# Fitting an antibody to an acidic patch on acyl carrier protein

This site on an acyl carrier protein from Comamonadaceae mixes two kinds of chemistry. A helix and its neighbouring loop expose greasy side chains among glutamates and aspartates. A binder has to cover the greasy parts without leaving the acids cut off from water and unpaired.

Target sequence: MNSDLINLFAETFGISEDKLLPEATLESLGLDSLAVIEFLFQIEDKFGIQIPDQANPPRTLGEMVQLIEPLLPAAGKPAP

Starting antibody Fv: VH: EVQLVQSGAEVKKPGASVKVSCKASGGFSWFVTIHWVRQAPGQGLEWIGYIDPDDGGTTYRRKFQGRVTMTADTSTSTVYMELSSLRSEDTAVYYCARARAFYPRLRYWGQGTLVTVSS VL: DVQVTQSPSSLSASVGDRVTITCRSSQSLLDSKGRNLLSWYLHKPGKAPQLLIYEASNRLVGVPDRFSGSGSGTDFTLTISSLQPEDFATYYCQQGLSSSLTFGQGTKVEIK

Co-folded model of the target and the binder:
């Protein structure tokens, strides 16, 4: 999983890194669907991307990373 | 890509109403609010209110309560702002802007619509 | 209502100058999550306003790094470290703590 995203997620929600497994449900990490959506929109502005509308929000940490990671700028650098 | 396209300039007489449109190219997107902000000549930016296009919920600045109505048409991805009982001091450029719910910052802006109120 | 007041109302500066604009709020703009709900905008005649800084200090992607925001609670500052020709504009702060947004009166930055 992308380490920059995981570090930001851990800092945002105060979650210890040993709980941040791809199969972990976001609910098991203490997050409801609104908190997840709010985090997705924080990512939009931090990285200058647009998160597409989701019929179903991601349920696991791995699903969330898979949604975001392809949208990030190449080589892991923010857009200028 | 988020683009907000507004209707063209309007000239009105005092006492009339004006209805300005704001179309979101590619749709509204989920969890947004559409805000209206105006700038009168020689003045700063003035927030008017917002609408949530999903449920039609509105919040208006107290100064405009009773004179402004915002509506949304989800089938055309368009919001409207109607201002009634126009006065000369309502002459301004009117902007629509989009924010994500949760985040009270106006990230994307329409091109502006000049409304002129003159006798 | 939450009021924000900018200082100065206008200033004259030369290309290369460091410019500082302040914004003071009538009440703290910290929310329950520790975010300072203060944004900065640039506005040029004939163009839509442009978001520069959000949550007091976060530069929007694409905004040059000569722009920086600082401050917390009631007192905030926008700094342009080395003024460029394209930076001559009017700058606005905006509070987002209440459901009714409020803009400062604006600071016009003019060429000297």
């Amino acid at each position: 999983m992308n380490s920059d995203l995981i570090n930001l997620f851990a800092e945002t929600f105060g979650i210890s890194e040993d709980k941040l497994l791809p199969e972990a449900t976001l609910e098991s990490l203490g997050l409801d669907s609104l908190a997840v959506i709010e985090f997705l929109f924080q990512i939009e502005d931090k990285f200058g991307i647009q998160i597409p509308d989701q019929a179903n929000p991601p349920r696991t940490l791995g699903e969330m990373v898979q949604l975001i990671e392809p949208l990030l700028p190449a080589a892991g650098k923010p857009a200028p | 890509e988020v683009q907000l396209v507004q209707s063209g300039a309007e000239v009105k007489k005092p006492g009339a109403s004006v209805k300005v449109s704001c179309k979101a190219s590619g749709g509204f997107s989920w969890f947004v609010t559409i805000h209206w902000v105006r700038q009168a000549p020689g003045q700063g930016l003035e927030w008017i209110g917002y609408i949530d296009p999903d449920d039609g919920g509105t919040t208006y600045r107290r100064k405009f309560q009773g004179r402004v109505t915002m509506t949304a048409d989800t089938s055309t991805s368009t919001v409207y702002m109607e201002l009634s009982s126009l006065r000369s001091e309502d002459t301004a450029v009117y902007y629509c802007a989009r924010a994500r719910a949760f985040y009270p910052r106006l990230r994307y802006w329409g091109q502006g619509t000049l409304v002129t109120v003159s006798s | 209502d939450v009021q924000v007041t900018q200082s100065p109302s206008s200033l004259s500066a030369s290309v290369g100058d460091r410019v500082t604009i302040t914004c003071r709020s009538s009440q703290s703009l910290l929310d329950s999550k520790g975010r300072n709900l203060l944004s900065w905008y640039l506005h040029k005649p004939g163009k839509a306003p442009q978001l520069l800084i959000y949550e007091a200090s976060n530069r929007l992607v694409g905004v040059p790094d000569r722009f920086s925001g600082s401050g917390s609670g009631t007192d905030f500052t926008l700094t342009i470290s080395s003024l460029q020709p394209e930076d001559f504009a009017t700058y606005y702060c905006q509070q987002g703590l209440s459901s009714s947004l409020t803009f400062g009166q604006g600071t016009k930055v003019e060429i000297k």

Every structure and binding change here is computed, not measured in the lab. Numbering runs sequentially along each chain. Each mutant is built from, and compared with, the incumbent, the best design so far.

## Light-chain L to A at position 60

Light-chain L60, in CDR-L2, only grazes target D45. With alanine, the interface is predicted to weaken. A60 has no lasting contact, and heavy-chain Y108 loses its hydrogen bond to target Q50, although heavy-chain R107 gains contacts. Leucine may help seat its neighbours.

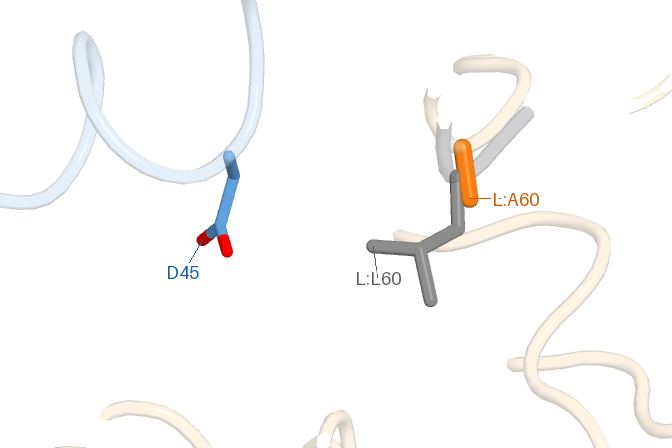
Light-chain L to A at position 60 beside target D45, with the old side chain gray, the new orange and the target blue. The close-ups each come from a single predicted structure, whose polar contacts are dashed; only those that persist from model to model count as bonds in the text.

## Heavy-chain W to P at position 30, light-chain V to S at position 61

Heavy-chain W30 lies against target I37, F41, D53 and Q54, and its backbone hydrogen-bonds to D53. Light-chain V61 covers target F47 and G48. The pair seems to hurt modelled binding badly. No reliable pose emerges, perhaps because two separate patches lose nonpolar bulk.

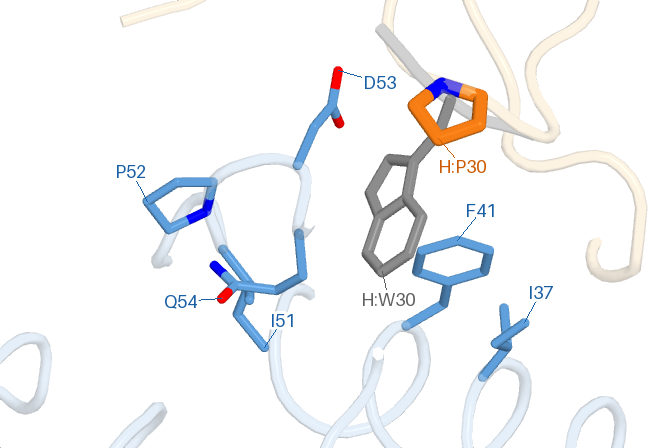
Heavy-chain W to P at position 30, near target I37, F41 and D53.

## Light-chain K to Y at position 33

Light-chain K33, in CDR-L1, forms a salt bridge with target E38. The mutant's predicted affinity decreases. Tyrosine finds no stable partner, suggesting that the positive charge matters.

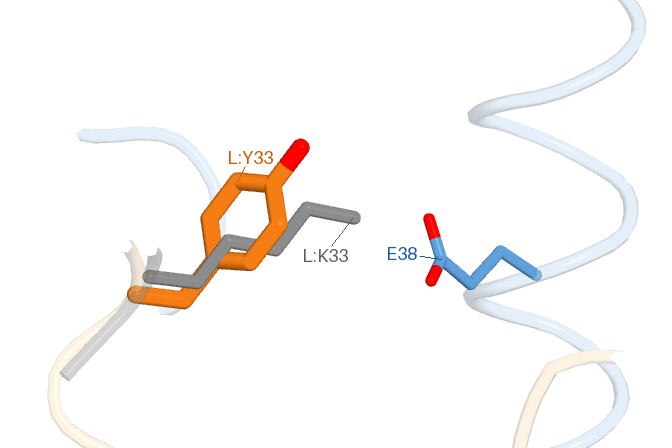
Light-chain K to Y at position 33, near target E38.

## Heavy-chain R to M at position 100

Heavy-chain R100, in CDR-H3, rests on target F41 and pairs with target E44. The computed call: far worse. The complex has no dependable pose. Methionine is long but uncharged, so the missing salt bridge is a likely cause.

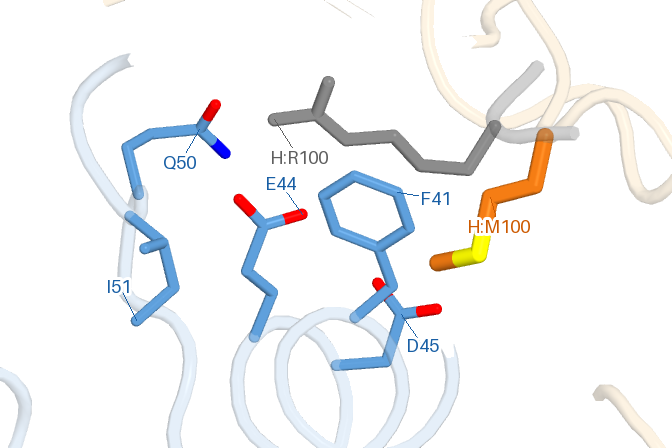
Heavy-chain R to M at position 100, overlaid on the earlier pose near target F41 and E44.

## Light-chain L to G at position 60

Glycine removes the light-chain leucine that brushes target D45. Predicted binding is reduced. As with alanine, the position loses touch and heavy-chain Y108 releases target Q50. New hydrogen bonds elsewhere apparently do not compensate.

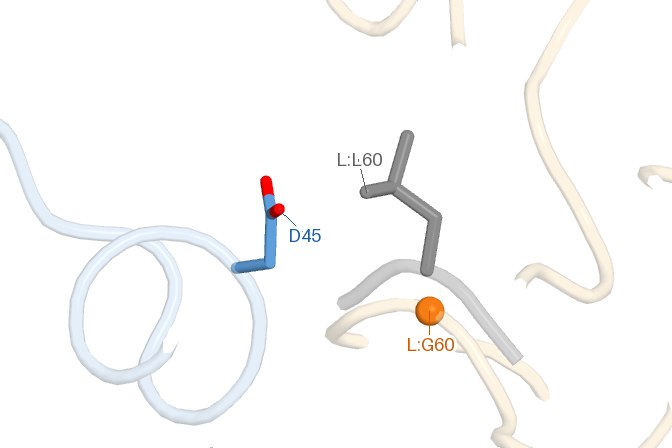
Light-chain L to G at position 60, near target D45.

## Heavy-chain F to V at position 102 and Y to F at position 103

Both CDR-H3 rings touch target E38 and F41. Heavy-chain Y103 also meets target Q42 and hydrogen-bonds to the E38 backbone. The mutations tighten the predicted hold, and this mutant becomes the incumbent.

Heavy-chain V102 touches only target E38, while F103 keeps the tyrosine's packing without its hydrogen bond. Heavy-chain R105 and light-chain E55 gain hydrogen bonds to target Q42, and light-chain L60 settles against target D45, though heavy-chain F31 leaves target L34. A slimmer loop may seat better, but neither mutation can be credited alone.

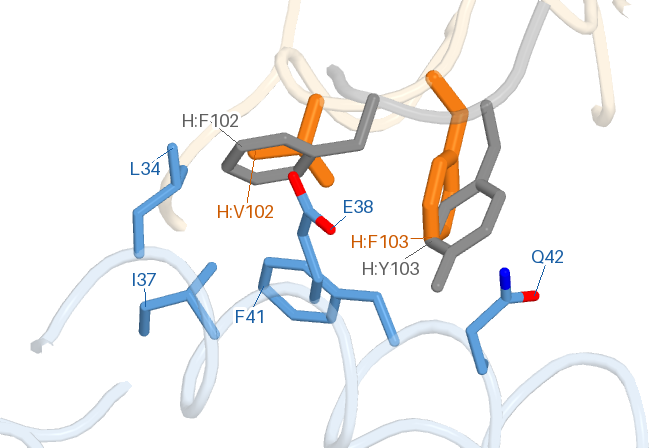
Heavy-chain F to V at position 102 and Y to F at position 103, near target E38, F41 and Q42.

## Heavy-chain F to L at position 31 and V to F at position 102

Heavy-chain F31, in CDR-H1, covers target I37 and F41, and heavy-chain V102 meets target E38. Under these mutations, the modelled interface weakens.

Leucine keeps both partners, but the restored ring touches target L34 instead of E38. Heavy-chain R105 loses target Q42, and light-chain R35 loses its bridge to target E38. Bulk at position 102 may displace these polar contacts.

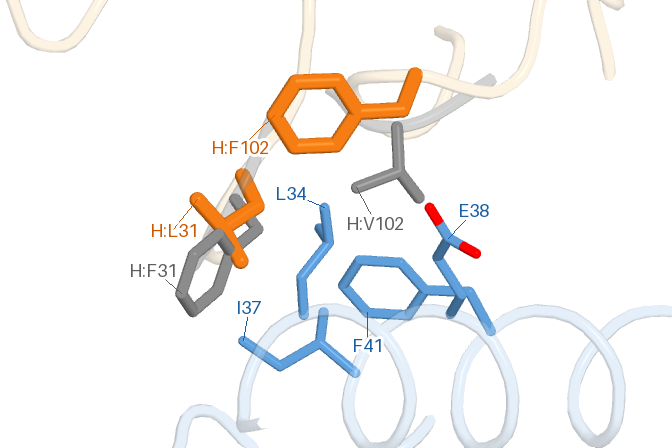
Heavy-chain F to L at position 31 and V to F at position 102, near target L34, I37, E38 and F41.

## Heavy-chain V to H at position 102 and R to D at position 107

Heavy-chain V102 touches target E38, and heavy-chain R107 pairs with target D45 in the incumbent. This combination seems to damage predicted binding severely. No trustworthy pose results, and repulsion between the new aspartate and target D45 may contribute.

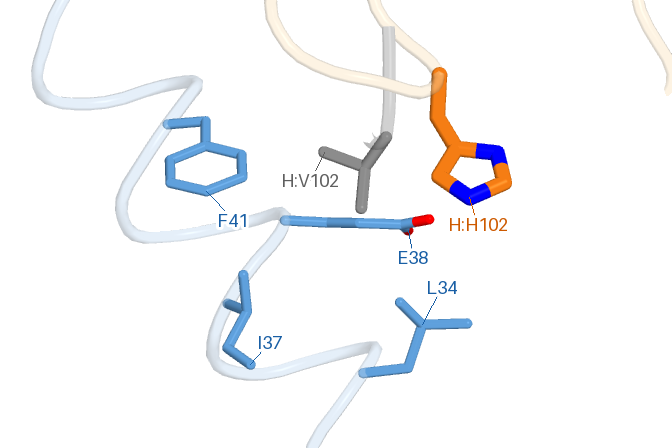
Heavy-chain V to H at position 102, near target E38 and F41.

## Heavy-chain R to F at position 100

A ring replaces the heavy-chain arginine spanning target F41 and E44. Predicted affinity falls sharply, and the pose is unresolved. As with methionine, nonpolar bulk appears to be no substitute for charge.

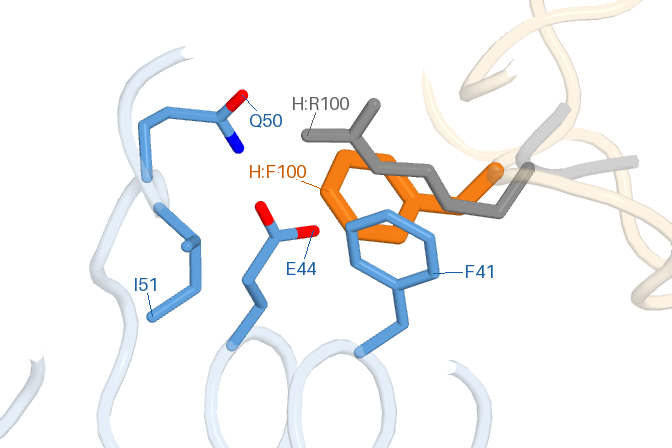
Heavy-chain R to F at position 100, overlaid on the earlier pose near target F41 and E44.

## Heavy-chain F to M at position 31

Heavy-chain F31 sits against target I37 and F41. The computed call: better, making this the incumbent.

Methionine keeps both contacts. Light-chain V61 gains a backbone hydrogen bond with target D45, while heavy-chain W30 leaves target I37. A flexible, unbranched side chain may fit more easily, though the local contacts do not explain the gain.

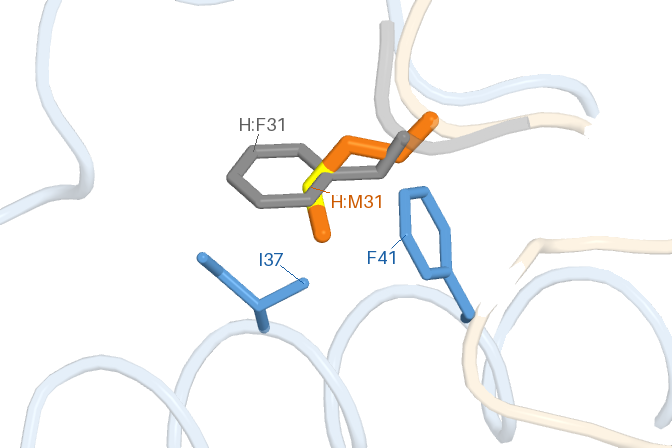
Heavy-chain F to M at position 31, near target I37 and F41.

## Heavy-chain F to L at position 103, light-chain Y to P at position 54

Heavy-chain F103 spans target E38, F41 and Q42, while light-chain Y54, in the framework, leans on target D45. Expected binding is reduced. Leucine no longer reaches E38, and proline loses D45. Both rings plausibly supply coverage that smaller residues cannot.

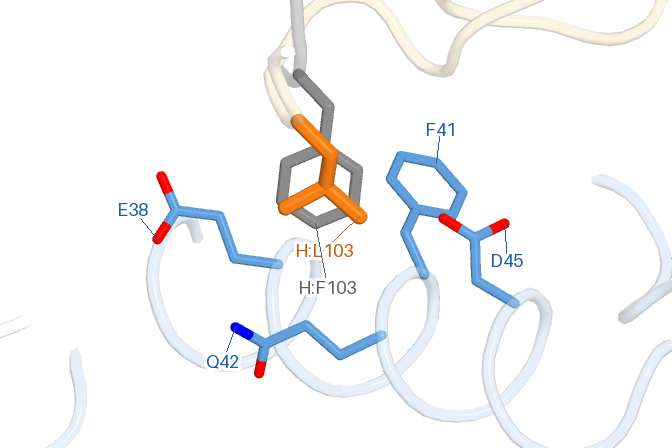
Heavy-chain F to L at position 103, near target E38, F41 and Q42.

## Heavy-chain W to P at position 30, light-chain K to D at position 33

Heavy-chain W30 now touches target F41 and P52 through Q54, with hydrogen bonds to I51 and D53. Light-chain K33 pairs with target E38. The mutations leave the predicted hold much looser.

Proline, which lacks a backbone NH, merely touches target D53, and aspartate makes no steady contact. Several heavy-chain contacts with target Q50 also vanish. Lost packing and reversed charge probably both contribute.

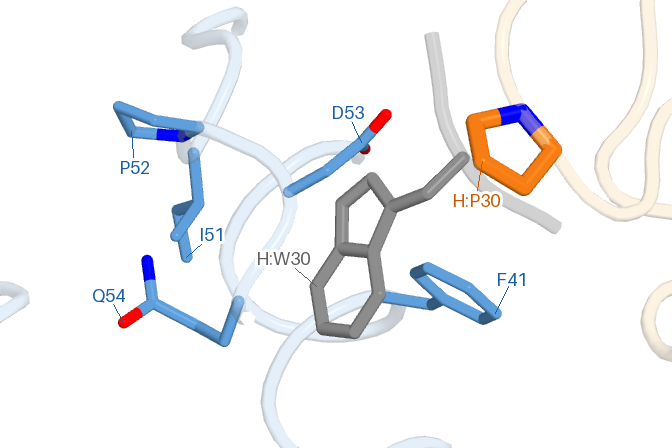
Heavy-chain W to P at position 30, near target F41, P52 and D53.

## Heavy-chain W to I at position 30

This time the heavy-chain tryptophan linking target F41 to the target's loop changes alone. The interface is predicted to weaken. Isoleucine retains target F41 and D53, including the backbone hydrogen bond, but loses I51, P52 and Q54. The indole's breadth and NH donor both seem useful.

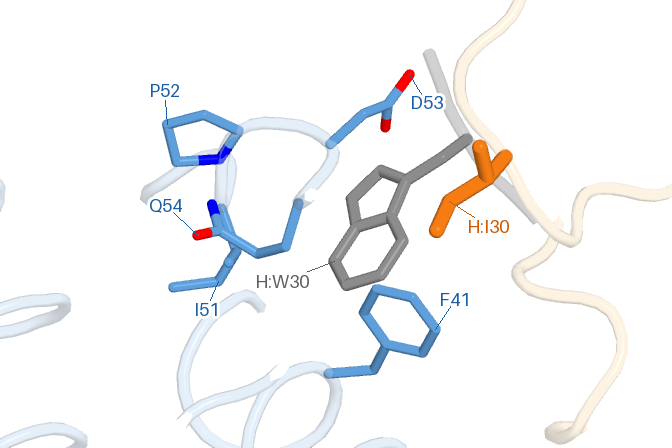
Heavy-chain W to I at position 30, near target F41, I51 and D53.

## Light-chain R to K at position 35 and L to Y at position 60

Light-chain R35 bridges to target E38, and light-chain L60 rests on target D45. The pair seems to hurt modelled binding. Tyrosine keeps the D45 contact, but lysine loses the bridge despite its charge. Arginine's longer reach may matter, although it is not tested alone.

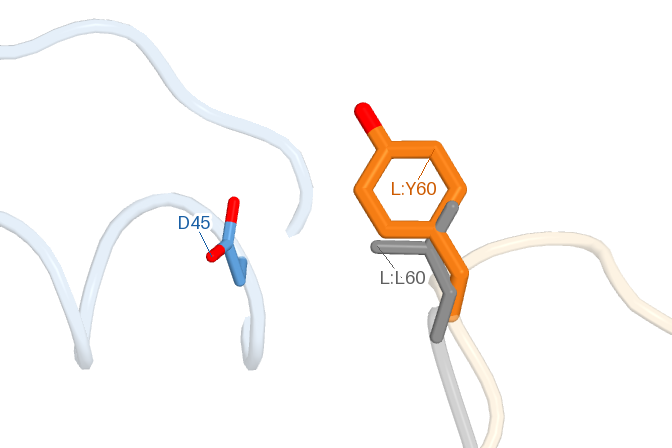
Light-chain L to Y at position 60, near target D45.

## Heavy-chain R to V at position 100, light-chain Y to E at position 54

Heavy-chain R100 engages target F41, E44 and Q50, and light-chain Y54 touches target D45. Predicted affinity drops steeply, with no credible pose. Removing a cation while adding an acid probably suits this acidic surface poorly.

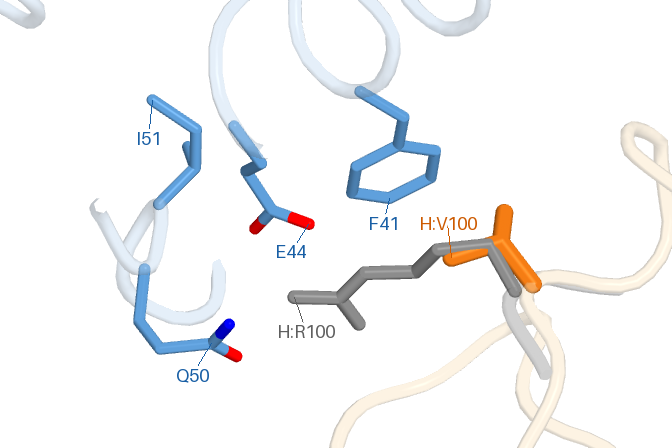
Heavy-chain R to V at position 100, overlaid on the earlier pose near target F41, E44 and Q50.

## Heavy-chain R to H at position 100, light-chain V to S at position 61

Heavy-chain R100 holds those same partners, while light-chain V61 covers target F47 and G48 and bonds to the D45 backbone. The computed call: far worse. The pose is uncertain, but short, mostly neutral histidine is unlikely to replace arginine, and serine offers less nonpolar surface than valine.

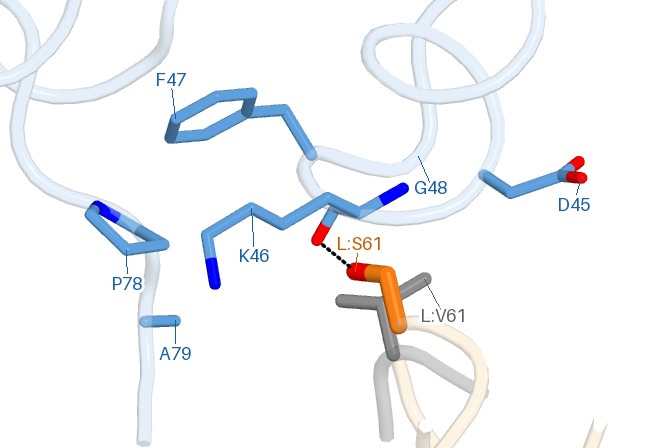
Light-chain V to S at position 61, near target D45, F47 and G48.

## Heavy-chain S to N at position 29, light-chain Y to D at position 54

Heavy-chain S29 skims target I51 and D53, and light-chain Y54 lies against target D45. Predicted binding is greatly reduced. There is no reliable pose to inspect, though the new acid may repel D45.

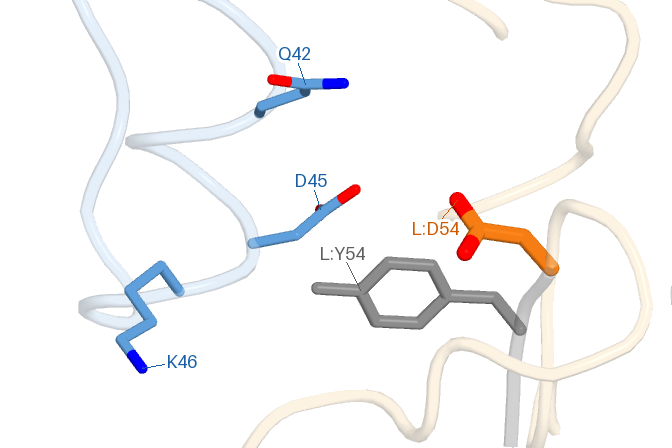
Light-chain Y to D at position 54, near target Q42, D45 and K46.

## What this target wants

The best design overall carries three heavy-chain mutations: F to M at position 31, F to V at position 102 and Y to F at position 103. It is predicted to bind better than the start, with a confidently modelled interface.

Final sequence: VH: EVQLVQSGAEVKKPGASVKVSCKASGGFSWMVTIHWVRQAPGQGLEWIGYIDPDDGGTTYRRKFQGRVTMTADTSTSTVYMELSSLRSEDTAVYYCARARAVFPRLRYWGQGTLVTVSS VL: DVQVTQSPSSLSASVGDRVTITCRSSQSLLDSKGRNLLSWYLHKPGKAPQLLIYEASNRLVGVPDRFSGSGSGTDFTLTISSLQPEDFATYYCQQGLSSSLTFGQGTKVEIK

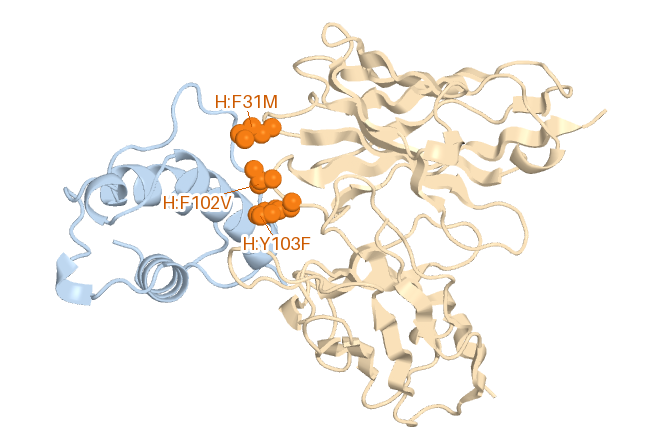
The final complex, with the target pale blue, the binder pale orange and the changed side chains as orange spheres.

The predictions favor nonpolar cover around target F41. On the heavy chain, that means broad tryptophan at position 30, flexible methionine at 31, and small valine at 102 together with phenylalanine at 103. Light-chain Y54, L60 and V61 extend the packing across target D45, F47 and G48.

They also favor cations facing the acids: heavy-chain R100 for target E44, heavy-chain R105 and R107 for target D45, and light-chain K33 and R35 for target E38. The case is strongest for heavy-chain R100, where every mutant tried fares far worse. The predictions argue against removing these charges, shrinking heavy-chain W30 or light-chain L60, and placing new acids opposite the target's own.